# Redesigning a minibinder for YmcA

The target is the cell fate regulator YmcA from Carnobacterium.

Target sequence: MRGTNESLLDEATKAHLQRLTDLLKENELIQDYQMIEEKAQNHAHLNQLIADIKIKQKEAVAFNHYGKPEAEKIAIKEAEAFTKEFNEHMVVTSYQDALVEANDILQHLVATVQDELKEQINQTLEDNR

Starting binder sequence: MSEKEKKIKKIEELMEEIKEQMKKLIEELEEADEEEKEKLKHEVLISVYKKNIEINELYNELWYSSDDLEEKRFLFNFYFEVVLYFFEVLAFLL

Folding the sequences together gives this model.
Amino acid sequence: MRGTNESLLDEATKAHLQRLTDLLKENELIQDYQMIEEKAQNHAHLNQLIADIKIKQKEAVAFNHYGKPEAEKIAIKEAEAFTKEFNEHMVVTSYQDALVEANDILQHLVATVQDELKEQINQTLEDNR
Amino acid sequence: MSEKEKKIKKIEELMEEIKEQMKKLIEELEEADEEEKEKLKHEVLISVYKKNIEINELYNELWYSSDDLEEKRFLFNFYFEVVLYFFEVLAFLL
């Protein structure tokens, strides 16, 4: 039970870090991102759009290589049309939003931890002057 | 190597440096008295803190330079694991 006076700051800091870690692991927005990610990766139509984009991009490269600029232009326009359909898909837009929100939460938690560490490091330096 | 690949490689290098610092610290703590233990942990804490700031800056550069959803997904999942490890390191040092 003794020796807790110096440890009170460390234990309070440690408890705060554990709470932030638990918030990260249990964060509803992080969990929503993970659920939407799985849904998007298993989406048959979205996977077909990705495949079609890749096919048209490869065709454009081939047409460029063989000096066929009109065929190349058509393949590029078709790739752009598939890309537009992909980017406008409701599952994709929900996924993008969830990913951005998850990143915002993660960045906020990291920044909070960094600020608290900076404060603790500065306190130790002042005490050891 | 592309500029993005260089940044990812730099993050990986910084993570390996932190892992080596923690391994060395654990060995040094076996022979240190209590005063030296606190000094050693504090020195590693400062170093890990600075490396974490650099890692976070590199990640933000990668995140905001990416227009591709699949690339952003990879970057986020990669960085999430980096942050979990960083919290584990802090739990040991503090």
């Amino acid at each position: 039970m003794r020796g807790t006076n110096e440890s009170l700051l460390d234990e309070a800091t440690k408890a705060h870090l554990q709470r932030l870690t638990d918030l990260l692991k249990e964060n509803e927005l992080i969990q929503d991102y993970q659920m939407i990610e799985e849904k998007a990766q298993n989406h048959a139509h979205l996977n077909q759009l990705i495949a079609d984009i890749k096919i048209k991009q490869k065709e454009a490269v081939a047409f460029n290589h063989y000096g066929k600029p009109e065929a190349e232009k058509i393949a590029i326009k078709e790739a752009e049309a598939f890309t537009k359909e992909f980017n406008e898909h409701m599952v994709v837009t929900s996924y993008q939003d969830a990913l951005v929100e998850a990143n915002d939460i993660l960045q906020h938690l990291v920044a909070t931890v960094q600020d608290e560490l900076k404060e603790q490091i500065n306190q130790t330096l002042e005490d050891n002057r | 190597m592309s500029e993005k690949e260089k940044k990812i490689k730099k993050i990986e290098e910084l993570m390996e440096e932190i892992k080596e610092q923690m391994k060395k610290l654990i060995e040094e703590l076996e022979e240190a008295d209590e005063e030296e233990k606190e000094k050693l942990k504090h020195e590693v804490l400062i170093s890990v803190y600075k490396k974490n700031i650099e890692i976070n800056e590199l990640y933000n550069e990668l995140w905001y330079s990416s227009d591709d959803l699949e690339e952003k997904r990879f970057l986020f999942n990669f960085y999430f694991e980096v942050v979990l490890y960083f919290f584990e390191v802090l739990a040991f040092l503090l």

Every structure and effect described here comes from computer prediction, not measurement.

1. The first variant was Y79→S, in the binder's third helix, where the tyrosine lay against target L106. The predicted effect was neutral. Serine formed a hydrogen bond to target Q107, while binder N56 and N60 lost theirs to that residue. The ring appeared dispensable, and the starting sequence remained the working design.

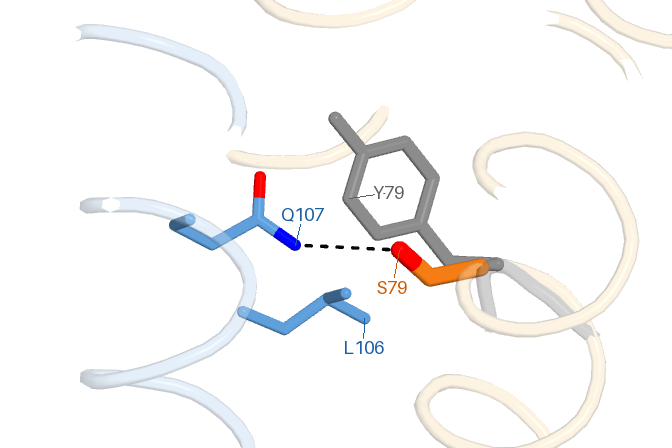
Y79→S near target L106 and Q107, with the old side chain in gray, the new one in orange and target residues in blue. The close-ups each come from a single predicted structure, whose polar contacts are dashed; the discussion ignores those that don't recur across predictions.

2. R73→E reversed a charge in the same helix. The arginine had formed a salt bridge with target E37 and a hydrogen bond with Y95, packing against both. The prediction hardly moved, so the change was dropped. Glutamate sat close to the like charge of E37 but kept its hold on Y95, suggesting that the salt bridge contributed little.

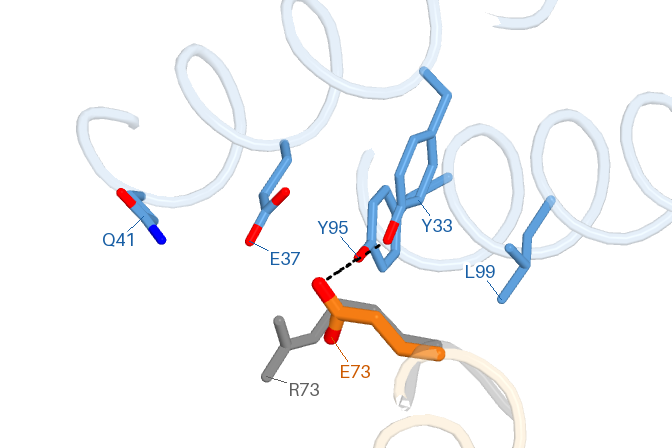
R73→E with target Y33, E37 and Y95.

3. In N52→R + F78→Y, the second-helix asparagine had been hydrogen-bonded to target Q114, while the third-helix phenylalanine had no consistent partner. The pair made no appreciable difference and was set aside. Arginine kept the bond and added packing on Q114, but a few contacts elsewhere disappeared. Y78 stayed out of the interface.

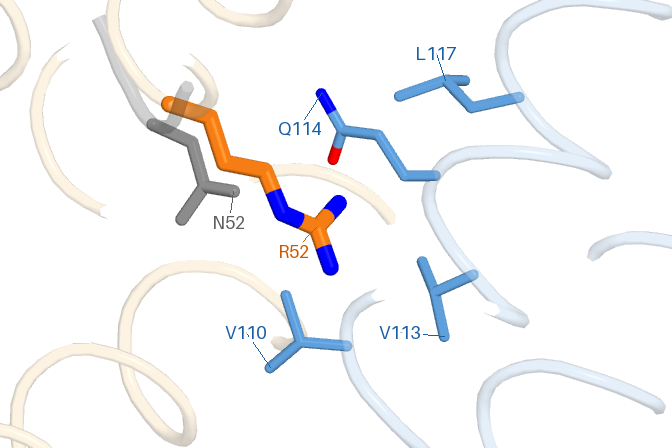
N52→R beside target V110, V113, Q114 and L117.

4. W63→Y + F87→N altered two aromatic residues. The tryptophan, in the second helix, had covered target L99, V100 and N103, and the phenylalanine, in the third, had met T21, L24 and V113. The predicted effect was positive, and this became the working design. Y63 rested on target N103, while N87 touched L17 and hydrogen-bonded to T21. Binder Y64 also gained a bond to N103, and binder N56 and Y79 reached target V110. Smaller side chains may have let the helices settle differently, though neither change could be credited alone.

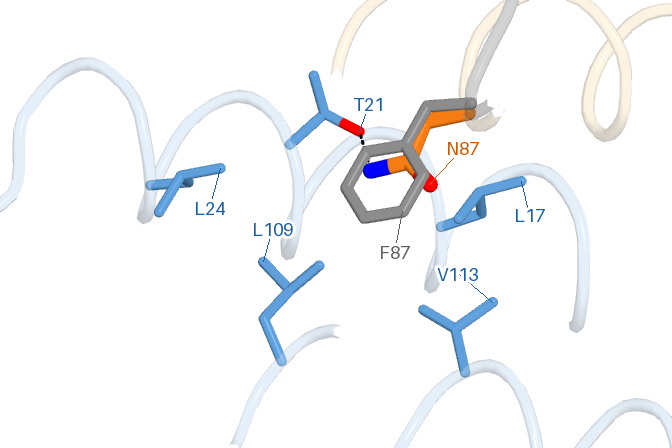
F87→N among target L17, T21, L24 and V113.

5. H42→F replaced a second-helix histidine that leaned on target T124. The result was level with the working design, which kept its histidine. Phenylalanine spread across target L8, I121, T124 and L125, a chemically sensible match, but extra hydrophobic contact at this end of the interface seemed to count for little.

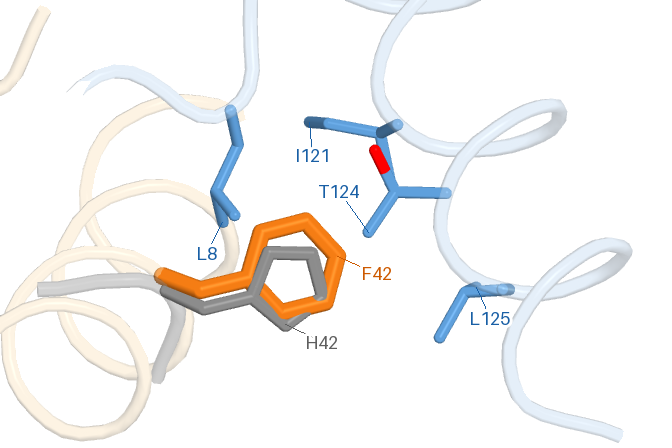
H42→F with target L8, I121, T124 and L125.

6. Next came F76→L + A91→D. Binder F76 had nestled among target Y33, L99, A102, N103 and L106, whereas A91 only grazed K14 and L17. This time the predicted effect was negative, and both changes were discarded. Leucine no longer reached L106, and aspartate merely brushed target Q18. Poorer filling of a largely hydrophobic pocket was a plausible cause, although the new charge could also have contributed.

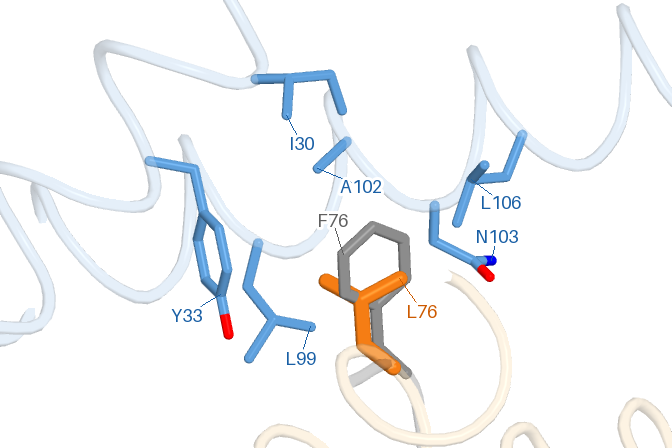
F76→L amid target Y33, L99, A102, N103 and L106.

7. L90→F enlarged a residue late in the third helix that rested on target L117. The predicted effect was negligible, and leucine stayed. The ring touched target V113 as well as L117, and binder Y49 gained a hydrogen bond to the backbone of target Q114. The site apparently had room for more bulk without needing it.

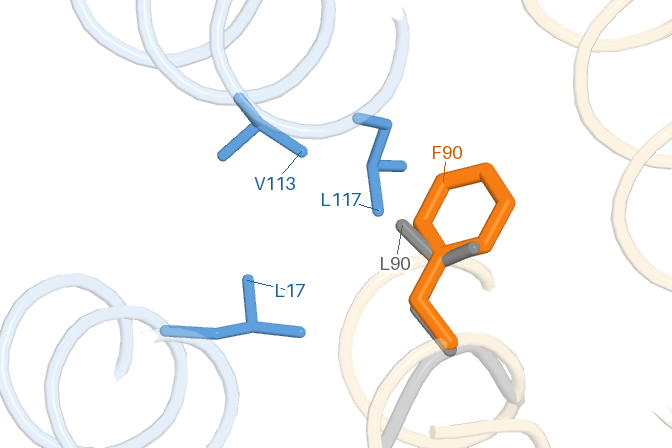
L90→F near target L17, V113 and L117.

8. N52→S shortened the side chain that hydrogen-bonded to target Q114. The prediction was essentially unchanged, and the variant was not kept. A bond to Q114 persisted, now involving the backbone. With asparagine, arginine and serine all faring alike, this position seemed indifferent to the length of its polar side chain.

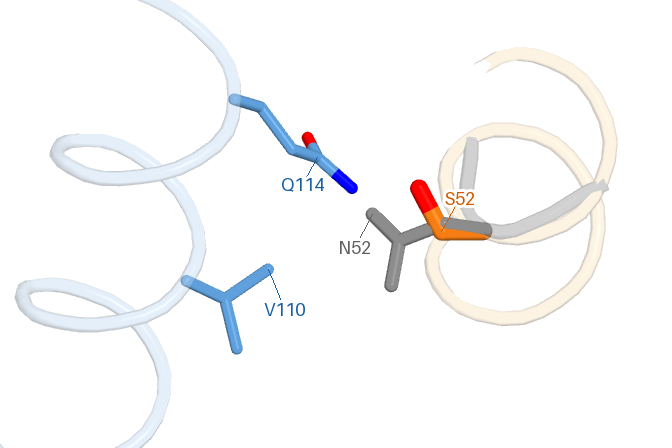
N52→S beside target V110 and Q114.

9. L69→I + R73→L changed neighboring turns of the third helix. L69 had lain against target Y95 and Q96, and R73 against Y95 and its salt-bridge partner E37. The pair had a negative predicted effect and was rejected. I69 retained only Q96, and L73 met L99 instead. Both positions had thus let go of target Y95, which may have mattered more than the salt bridge, given the tolerance for glutamate at 73.

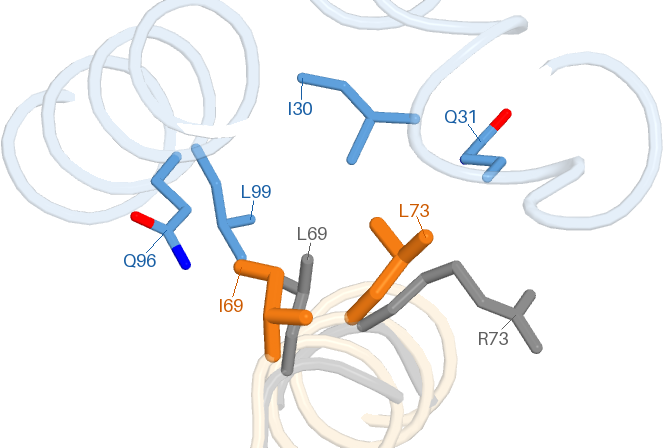
L69→I + R73→L with target I30, Q31, Q96 and L99.

10. V83→A trimmed a third-helix valine that contacted target L106 and V110. The predicted effect was neither positive nor negative, so valine remained. Alanine was only just within reach of target L24 and L106, but binder L84 picked up L24 and binder F86 picked up target L117. Those neighbors may have compensated.

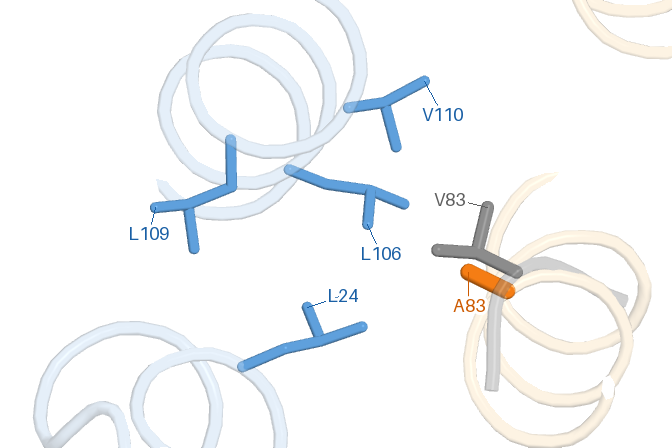
V83→A among target L24, L106, L109 and V110.

11. L45→Y + N77→Y introduced a tyrosine into each contacting helix. L45 had skimmed target L117 and I121, while N77 had hydrogen-bonded to Y33 and E37. The predicted effect came out negative, and the working design stood. Y45 lay along target L117, Q120 and I121 and bonded to the L117 backbone. Y77 packed on Y33 and bonded to Q34, giving up both original hydrogen bonds. Binder R73 also lost its packing on target Y95, and F76 its packing on Y33. Crowding around 77 may have outweighed the new contacts, but the two changes were not separated.

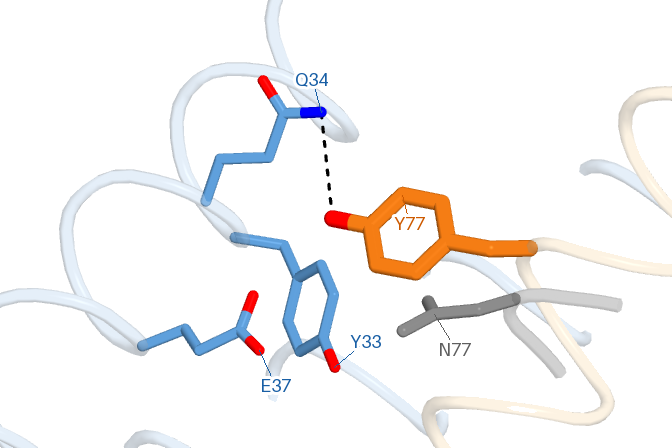
N77→Y beside target Y33, Q34 and E37.

12. F80→T placed a small polar residue where a ring had spanned target L24, I30 and L106, midway along the binder's third helix. The effect on predicted binding was negative, so phenylalanine was retained. Threonine reached only L24, and binder N60 and N77 each lost a hydrogen bond to the target. This hydrophobic patch probably needed a large side chain to fill it.

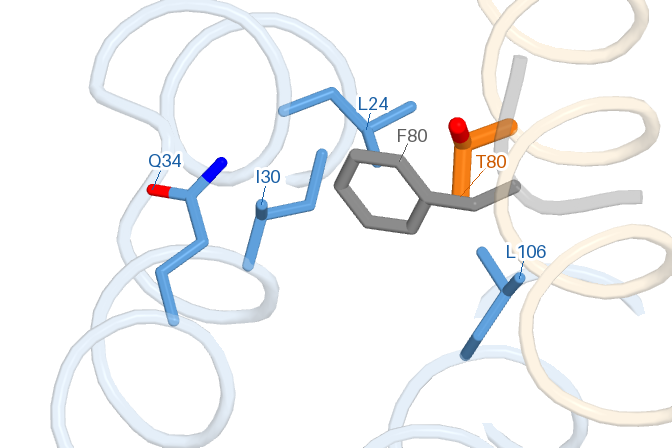
F80→T with target L24, I30 and L106.

13. I53→Q + N56→D changed the middle of the second helix. I53 had pressed against target Q114, and N56 had bonded to Q107 while touching V110. Little changed in the prediction, and neither was adopted. Both replacements made only glancing contact, and binder N52 lost its bond to Q114. This stretch seemed to bear little of the load.

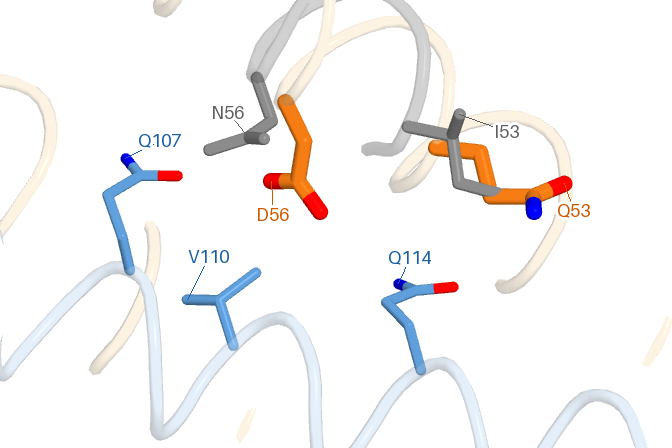
I53→Q + N56→D near target Q107, V110 and Q114.

14. R73→S put a short, uncharged side chain in place of the arginine that packed on target E37 and Y95 and paired with the charge of E37. The predicted effect was positive, and serine joined the working design. It hydrogen-bonded to target Y33, E37 and Y95 while staying packed against Y95, and binder N77 gained packing on Y33. A compact hydroxyl apparently suited this polar cluster better than a long charged side chain, and it offered bonds that leucine could not.

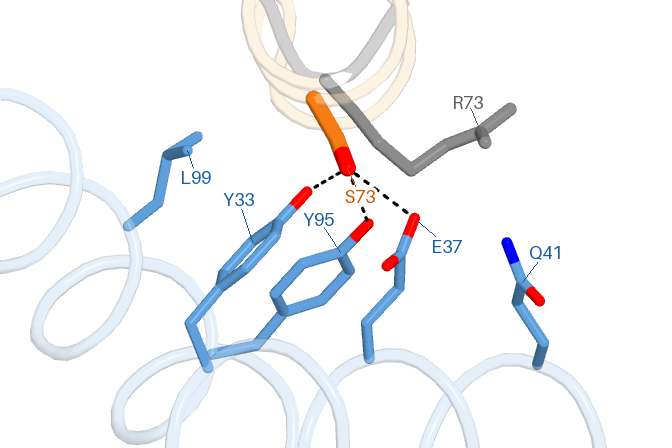
S73 replacing arginine in R73→S, with target Y33, E37 and Y95.

15. F80→Y + N87→F added a hydroxyl to the ring lying on target L24, I30 and L106, and restored phenylalanine where N87 touched L17 and bonded to T21. The predicted effect was about nil, and the pair was not carried forward. Y80 kept its contacts and bonded to the L24 backbone, while F87 met target L17, L20, T21, L24 and V113. A few contacts were lost elsewhere. The result hinted that asparagine at 87 was not essential.

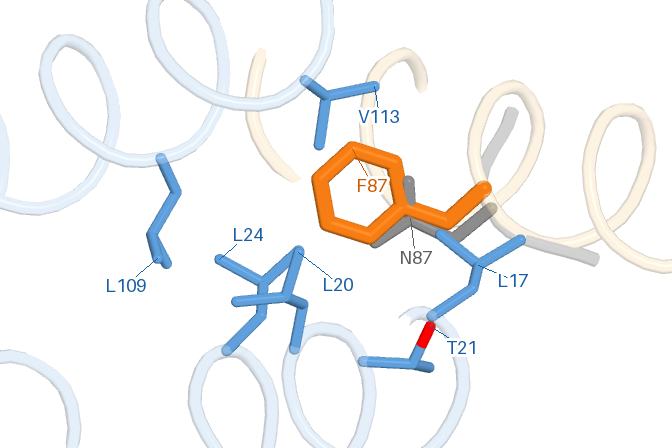
N87→F among target L17, L20, T21, L24 and V113.

16. H42→F + F80→Y combined two changes seen before. The histidine at this stage both touched and hydrogen-bonded to target T124, and F80 still spanned L24, I30 and L106. Again the prediction held steady, as did the working design. F42 traded the bond for packing on target I121 and L125, and Y80 bonded to the L24 backbone. The added contacts brought no evident benefit.

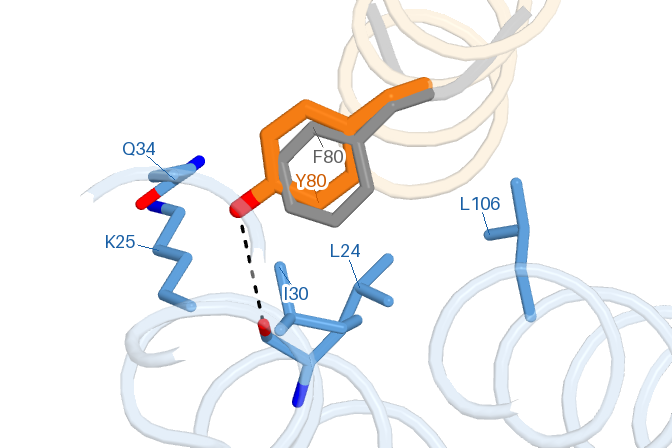
F80→Y with target L24, K25, I30 and L106.

17. L69→E put a charge early in the third helix, where leucine lay against target Y95 and Q96. A negative predicted effect followed, and leucine was kept. Glutamate held only Q96, and binder N77 lost both its bond and its packing with target Y33. As with isoleucine here, contact with Y95 had vanished, suggesting that leucine's shape and nonpolar surface helped seat this end of the helix.

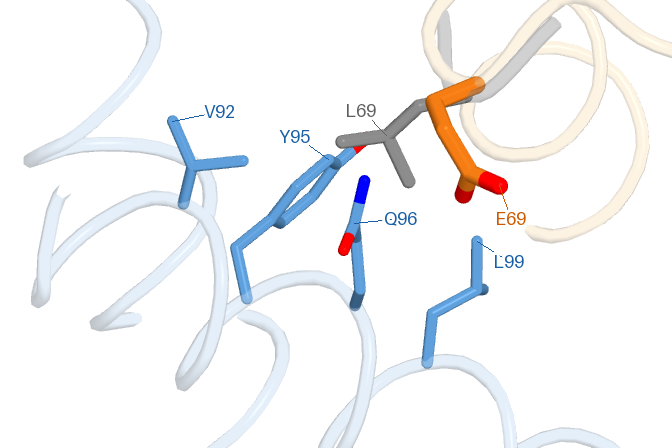
L69→E near target V92, Y95, Q96 and L99.

18. F80→Y was tried alone, on the ring covering target L24, I30 and L106. Its predicted effect was neutral, and it was not adopted. Tyrosine preserved all of those contacts, this time without the backbone bond. Set against the loss with threonine, this suggested that the ring was what mattered and the hydroxyl was optional.

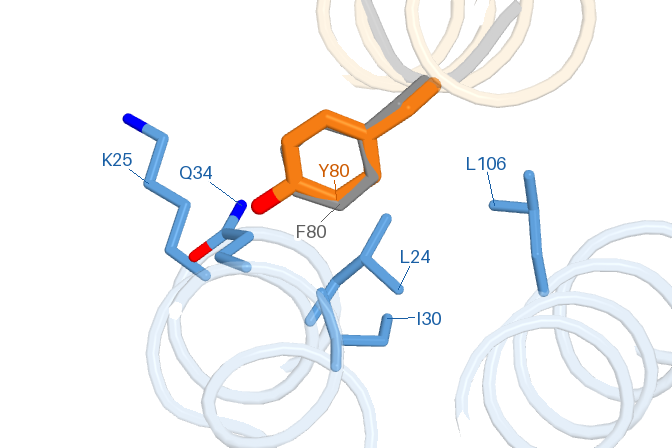
F80→Y alone, beside target L24, I30, Q34 and L106.

The best design overall was variant 14, carrying W63→Y + R73→S + F87→N. Its predicted effect relative to the start was strongly positive, and its interface was modelled with confidence.

Final binder sequence: MSEKEKKIKKIEELMEEIKEQMKKLIEELEEADEEEKEKLKHEVLISVYKKNIEINELYNELYYSSDDLEEKSFLFNFYFEVVLYFNEVLAFLL

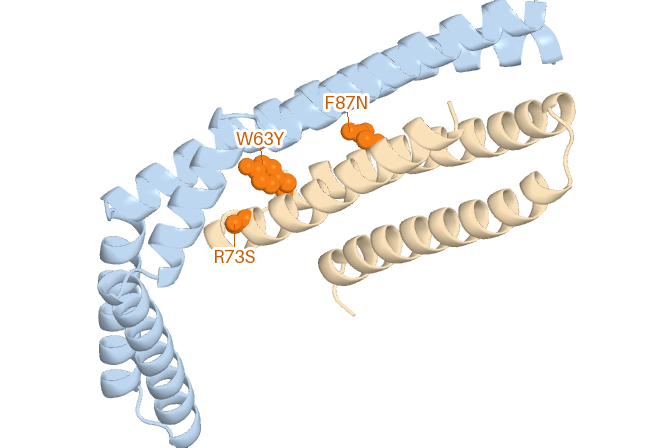
The final complex, with the target in pale blue, the binder in pale orange and the side chains that differ from the start as orange spheres.

The predictions pointed to binder positions 69 to 80 as the main support of the interface. They favored leucine at 69 against target Y95, serine at 73 among target Y33, E37 and Y95, and an aromatic ring at 80 over target L24, I30 and L106. Phenylalanine at 76 and asparagine at 77 also looked worth keeping, though each was only changed as part of a pair. Tyrosine at 63 and asparagine at 87 were favored together, with phenylalanine apparently acceptable at 87.

Positions 42, 52, 53, 56, 79, 83 and 90 tolerated the replacements tried, and extra contacts there brought no predicted gain. The predictions argued against a charge at 69, a small side chain at 80, and combinations that pulled the binder away from target Y33 and Y95.